# Nanobody mutations against a pyrin domain-containing protein

The target was a pyrin domain-containing protein from Salarias fasciatus.

Target sequence: MVSKMSSDPEVLLGILDQLLEDDFKRFKFHLSNIGVFEGCRAIPAGQLETLDKPDTARRIHQTYSNHAPELMKLVLEKIGKKHIWDEHTKKAPQPEGKHWKHKLV

Starting nanobody, numbered sequentially: DVQLVESGGGVVQPGGSLRLSCVASGYTVIFRAMGWYRQAPGKEREKVAHINILGDTKYADSAKGRFTISRDESKNTVYLQMNSLRPEDTAAYYCRAVDIFGEEQYWGQGTLVTVSS

The predicted pose of the binder on its target:
């Protein structure tokens, strides 16, 4: 089983907390544009503009459910911050001084 | 490296059915707007069916009630089920994918559908 990121708002918030304020503004800008060209119900920019990081994480979870982690990754890539996603996914608990490699089941 | 490969075209009699498949690689179809387009000789390419990232579908008037677009995330595939086919449905059918920001699009090479007696 390939590990799938939880859509839990707390996990999403942990990633957003790594963004500097200017990057968070850019994140929200692109988040508001997801799927608009397809007629999807995106989170309107006006609603996002006033949300802080906890409320943004909660809104992403509410809007995109189990798709939220991959959509967050795609928006982070769009603003040039994919390394934040990669680093956060590497912070899962690991035994110290042990294997770099573990079995995916 | 994004690639879209259509299959399922062929020759069929009027009133028949075909199922077109579009297999994507390098893309996850559930996070893309996917569509089927067709182009008959000497005509402009036209949209036939569309499915957005939330799963909402839209159809051209000529396709409503006869064609169904669907996707299967586990196979990374989008389908077009075509029923009650008519000679005017004869065309090359193309799969299209658009990224979630609407900035890049990808097309397959097409699959030929011929409806003739």
């Amino acid at each position: 089983m390939v590990s799938k990121m939880s859509s839990d708002p707390e996990v999403l918030l942990g990633i957003l907390d790594q963004l500097l304020e200017d990057d968070f503004k850019r994140f929200k800008f692109h988040l508001s544009n997801i799927g608009v060209f397809e007629g999807c119900r995106a989170i309107p920019a006006g609603q996002l503009e006033t949300l802080d990081k906890p409320d943004t994480a909660r809104r992403i979870h509410q809007t995109y459910s189990n798709h939220a982690p991959e959509l967050m990754k795609l928006v982070l890539e769009k603003i040039g911050k994919k390394h934040i996603w990669d680093e956060h996914t590497k912070k899962a608990p690991q035994p110290e001084g042990k294997h770099w490699k573990h079995k995916l089941v | 490296d994004v690639q879209l490969v259509e299959s399922g075209g062929g020759v069929v009699q009027p009133g028949g059915s075909l199922r077109l498949s579009c297999v994507a690689s390098g893309y996850t179809v559930i996070f893309r707007a996917m569509g089927w387009y067709r182009q008959a000789p000497g005509k402009e390419r036209e949209k036939v069916a569309h499915i957005n990232i939330l799963g909402d579908t839209k159809y051209a008037d000529s396709a409503k009630g006869r064609f169904t677009i669907s996707r299967d995330e586990s196979k990374n595939t989008v389908y077009l089920q075509m029923n009650s086919l008519r000679p005017e449905d004869t065309a090359a059918y193309y799969c299209r994918a658009v990224d979630i920001f609407g900035e890049e699009q990808y097309w397959g090479q097409g699959t030929l559908v011929t409806v003739s007696s």

All structures and outcomes here were computed, and none was tested experimentally.

## 1. F101Y

In the starting design, the first template, CDR3 residue F101 packed against the target's H30, I34, L74, V75 and K78. The F101Y mutant was predicted to bind far worse and was dropped. It could not be placed reliably on the target, perhaps because this largely hydrophobic patch offered the added hydroxyl no partner.

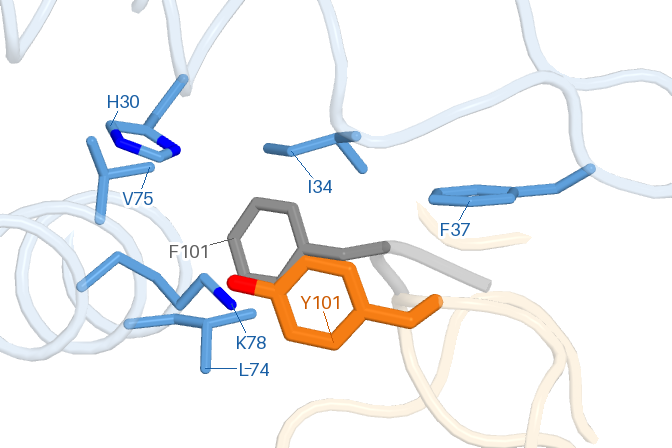
F101Y beside target H30, I34, L74, V75 and K78, with the old side chain gray, the new one orange and target residues blue. Here and below, any dashes link polar atoms that lie close in one sampled model; the description keeps to bonds found in a majority of the models.

## 2. I100L

I100, in CDR3, lay against target I34, L71 and L74, with a backbone-to-backbone hydrogen bond to G35. I100L was predicted to impair binding, so the template stood. No dependable pose emerged. Leucine is just as hydrophobic but branches farther from the backbone, a shape that may have fitted poorly.

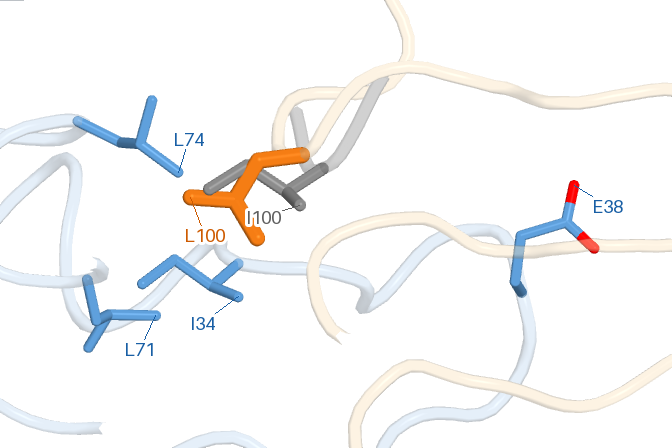
I100L with target I34, L71 and L74.

## 3. I100S

I100S put a small polar residue in place of the same isoleucine, which touched target I34, L71 and L74. This mutant was expected to be a much weaker binder and was discarded. Its position was again uncertain, and burying a hydroxyl among aliphatic side chains was a plausible cost.

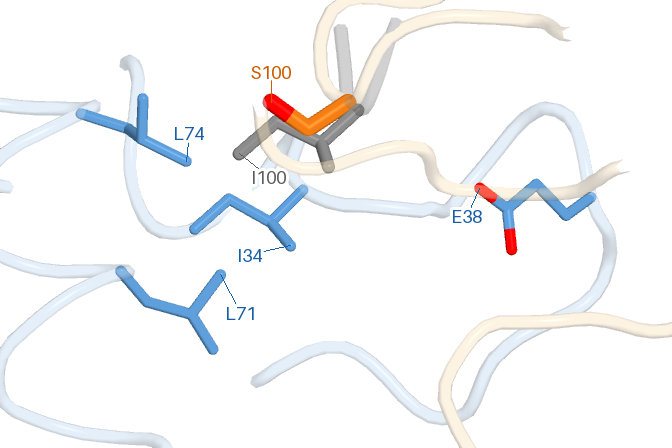
I100S laid onto the template's pose, near target I34, L71 and L74.

## 4. A33S, N52S and F101W

A33 in CDR1 touched target E38, N52 in CDR2 touched C40, and F101 covered the patch around I34 and V75. Together, A33S, N52S and F101W were predicted to improve binding, and the mutant became the template.

S33 hydrogen-bonded to target E38 and packed on F37, while S52 only grazed E38 and C40. W101 retained the phenylalanine's partners except L74, which binder F31 picked up. Binder H50 and framework E73 gained hydrogen bonds to target E38 and H67, respectively, although I53 lost C40 and I100 lost its bond to G35. The new hydrogen bonds and larger ring may all have helped, but this mutant could not separate them.

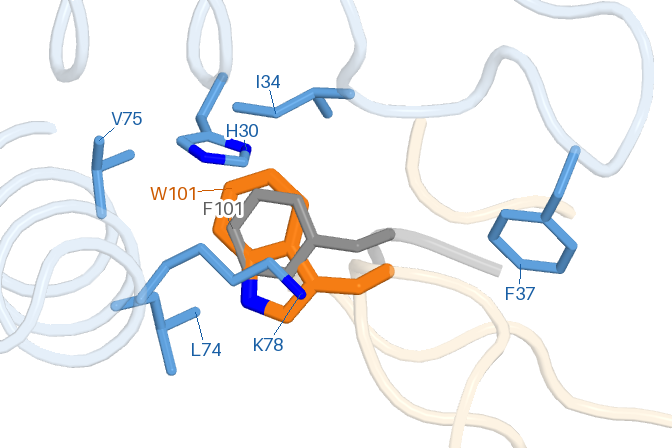
F101W with target H30, I34, L74, V75 and K78.

## 5. W101H

W101 rested on target H30, I34, V75 and K78. With W101H the nanobody was predicted to bind worse, and tryptophan stayed. The mutant adopted a different pose, in which H101 hydrogen-bonded to target H67. The smaller, more polar ring probably could not hold the hydrophobic patch.

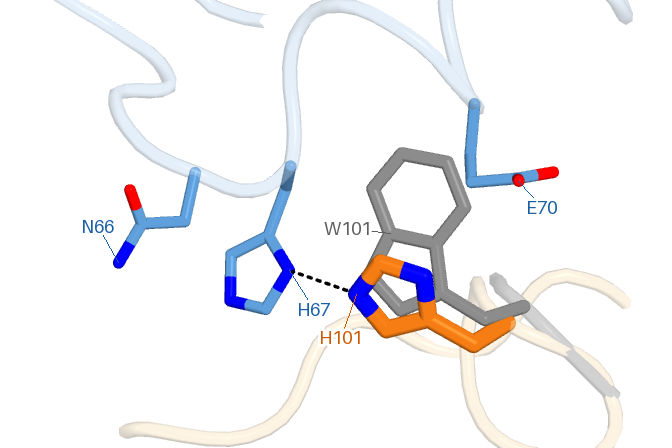
W101H near target N66, H67 and E70, with the old binder laid onto the new pose.

## 6. E103D

E103D shortened a CDR3 side chain that formed a salt bridge with target K78. Predicted binding was essentially unchanged, and the template kept E103. Aspartate made the same bridge, suggesting that the flexible lysine could reach either acid.

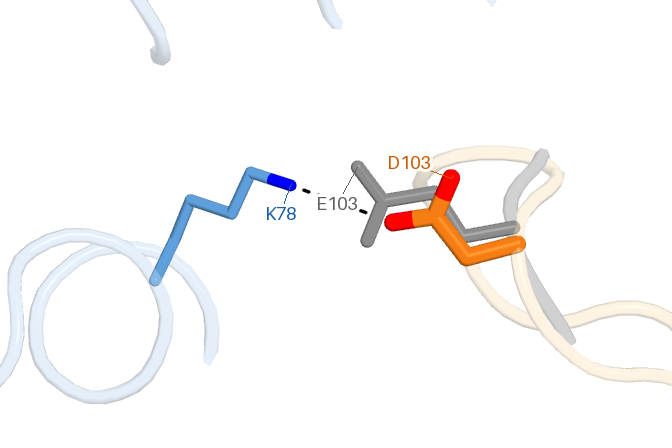
E103D with target K78.

## 7. I100A

I100, now packed against target I34 and L74, was trimmed by I100A. The mutant was expected to be a stronger binder and became the template.

A100 still touched I34 and recovered the backbone hydrogen bond to G35. Next door, W101 gained a hydrogen bond to the backbone of target H30 and packed on N33. Alanine may have let the loop settle closer without leucine's bulk or serine's polarity, though those two had been tested before the triple mutation.

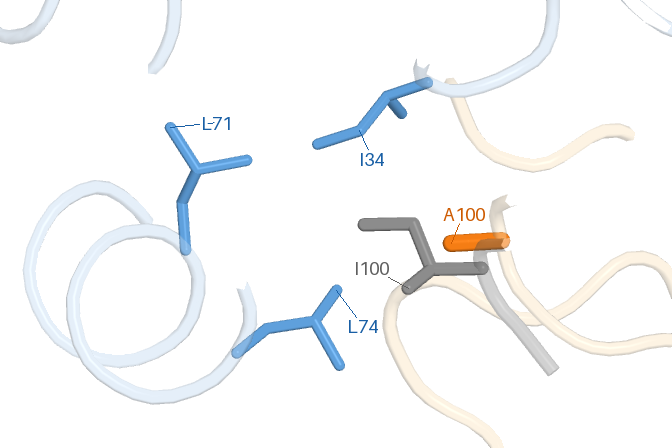
I100A with target I34, L71 and L74.

## 8. T28S

T28S removed a methyl group from a CDR1 residue that only brushed target E70. The mutant was predicted to bind about as well, and T28 was retained. The pose shifted, but S28 was just as peripheral, so the methyl appeared to matter little.

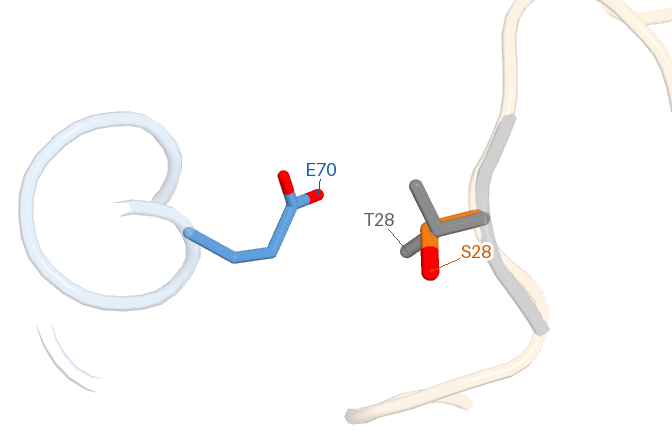
T28S near target E70, with the old binder laid onto the new pose.

## 9. S33Y, H50Y and G102F

S33 and CDR2 residue H50 both hydrogen-bonded to target E38, while G102 in CDR3 made slight contact with F37. The combination of S33Y, H50Y and G102F was predicted to impair binding severely and was rejected. No reliable complex was obtained. The bulkier residues may have crowded the target loop and disrupted the bonds to E38, but no single mutation could be blamed.

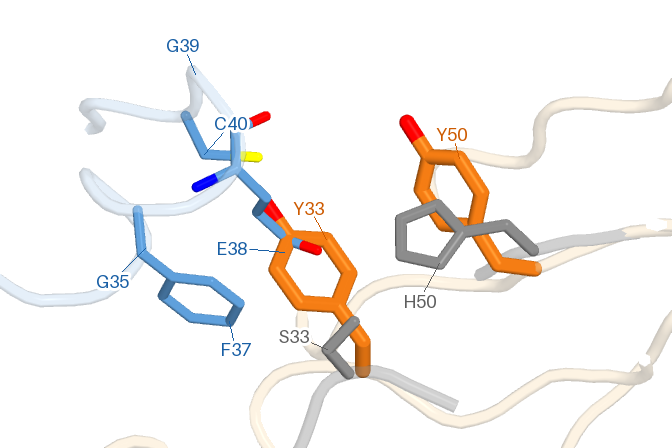
S33Y and H50Y laid onto the template's pose, near target F37, E38 and C40.

## 10. I30P

CDR1 residue I30 packed against target H67 and E70. The I30P mutant was expected to be a far weaker binder, leaving the template unchanged. Its placement was uncertain. Proline restricts the backbone and lacks an amide hydrogen, so it may have distorted CDR1 as well as removing the isoleucine's packing.

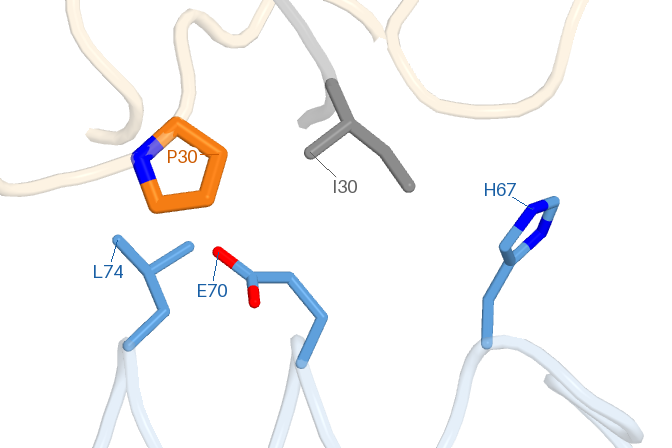
I30P laid onto the template's pose, near target H67, E70 and L74.

## 11. W101F

W101 now touched target H30, N33, I34, L74, V75 and K78 and hydrogen-bonded to the H30 backbone. Reverting it with W101F was predicted to impair binding, so tryptophan remained. F101 kept most of the packing but lost N33 and the hydrogen bond, and binder A100 lost contact with I34. The indole's extra surface and NH donor probably explained the difference.

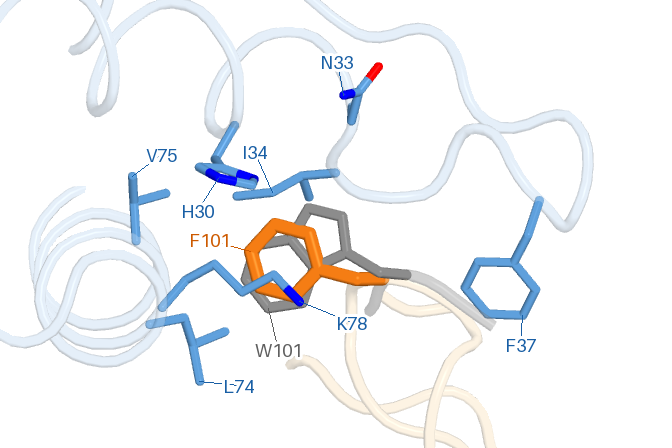
W101F with target H30, N33, I34, L74, V75 and K78.

## 12. H50F

H50F replaced the histidine that hydrogen-bonded to target E38. This mutant was predicted to bind worse and was set aside. F50 scarcely reached E38, and its nonpolar ring could not donate a hydrogen bond to the carboxylate, the likely reason for the loss.

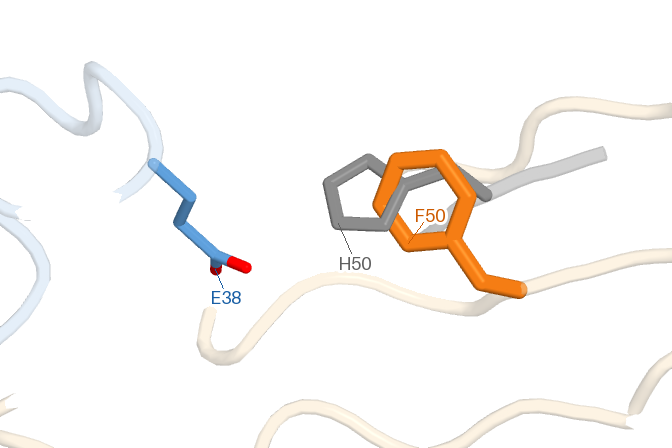
H50F with target E38.

## 13. Y27I

Y27, in CDR1, had no consistent contact with the target. Y27I was predicted to improve binding and was carried into the template. I27 made no lasting contact either, but neighbouring T28 gained a hydrogen bond to target E70. The benefit was probably indirect, perhaps through the shape of CDR1.

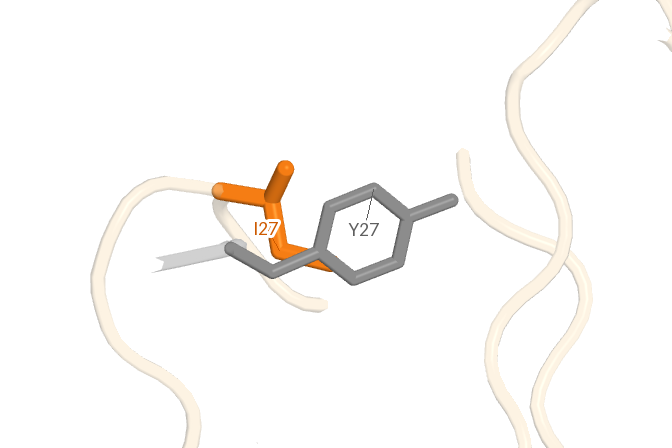
Y27I, with no target residue close enough to be drawn.

## 14. W101F

W101F was tested on the updated template, where W101 still bonded to the target's H30 backbone and packed on the same patch. The mutant was expected to be a much weaker binder and was not kept. F101 lost that bond along with target N33 and L74, while binder S33 gained contact with F37. This again pointed to the value of the indole, though the contacts did not clearly explain the larger penalty.

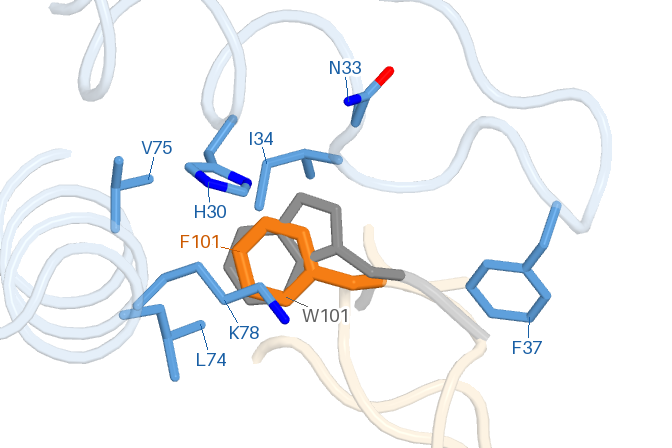
W101F with target H30, N33, I34, L74, V75 and K78.

## 15. T28S

T28 now both packed against and hydrogen-bonded to target E70. T28S left predicted binding about the same, and the template kept threonine. S28 barely reached E70, suggesting that the side-chain hydrogen bond contributed little.

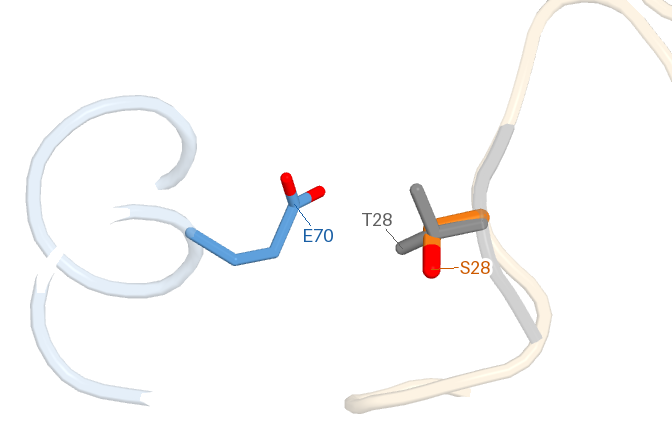
T28S with target E70.

## 16. R32L

R32, in CDR1, formed a salt bridge with target E70. The R32L mutant was predicted to bind better and became the template.

L32 had no steady target contact. Elsewhere, binder I27 packed on target L74, S33 packed on F37, and the T28 backbone hydrogen-bonded to E70. Binder T28 and I30 stopped packing on E70, and I53 lost F37. Removing the arginine may have let CDR1 settle more favorably against the helix, outweighing the salt bridge.

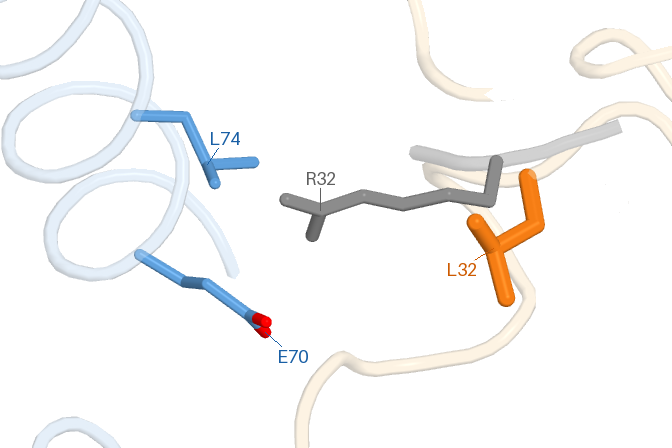
R32L with target E70 and L74.

## Final design

The best design carried Y27I, R32L, A33S, N52S, I100A and F101W. It was predicted to bind far better than the starting nanobody, with a confidently modelled interface.

Final sequence: DVQLVESGGGVVQPGGSLRLSCVASGITVIFLSMGWYRQAPGKEREKVAHISILGDTKYADSAKGRFTISRDESKNTVYLQMNSLRPEDTAAYYCRAVDAWGEEQYWGQGTLVTVSS

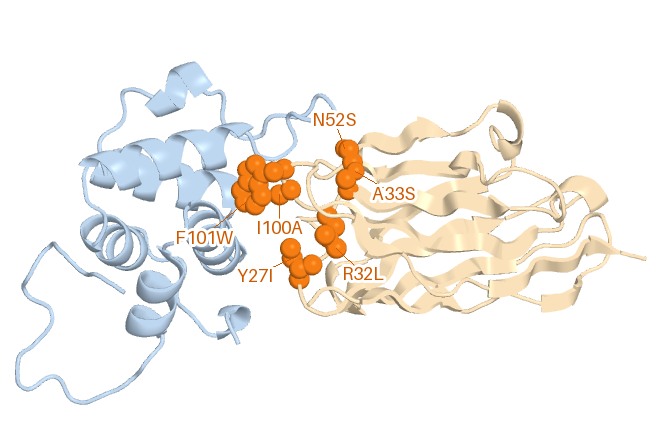
The final complex, with the target pale blue, the binder pale orange and side chains differing from the start as orange spheres.

## What the target wants

The predictions favored tryptophan at binder position 101, covering target I34, L74 and V75 and hydrogen-bonding to the H30 backbone. Beside it they favored a small nonpolar alanine at 100, whose backbone paired with target G35. Either acid served at 103, opposite target K78.

Along the target helix from Y64 to L74, the model favored hydrophobic packing by binder I27, I30 and F31, with a hydrogen bond from framework E73 to target H67. Leucine was preferred to arginine at 32, and position 28 accepted threonine or serine. At the target loop, the favored design offered E38 hydrogen bonds from S33, H50 and the I53 backbone, while S33 and V98 packed on F37 and L54 on C40.

The predictions disfavored phenylalanine, tyrosine or histidine at 101, leucine or serine at 100 in the starting design, proline at 30, phenylalanine at 50, and bulky aromatics introduced together at 33, 50 and 102.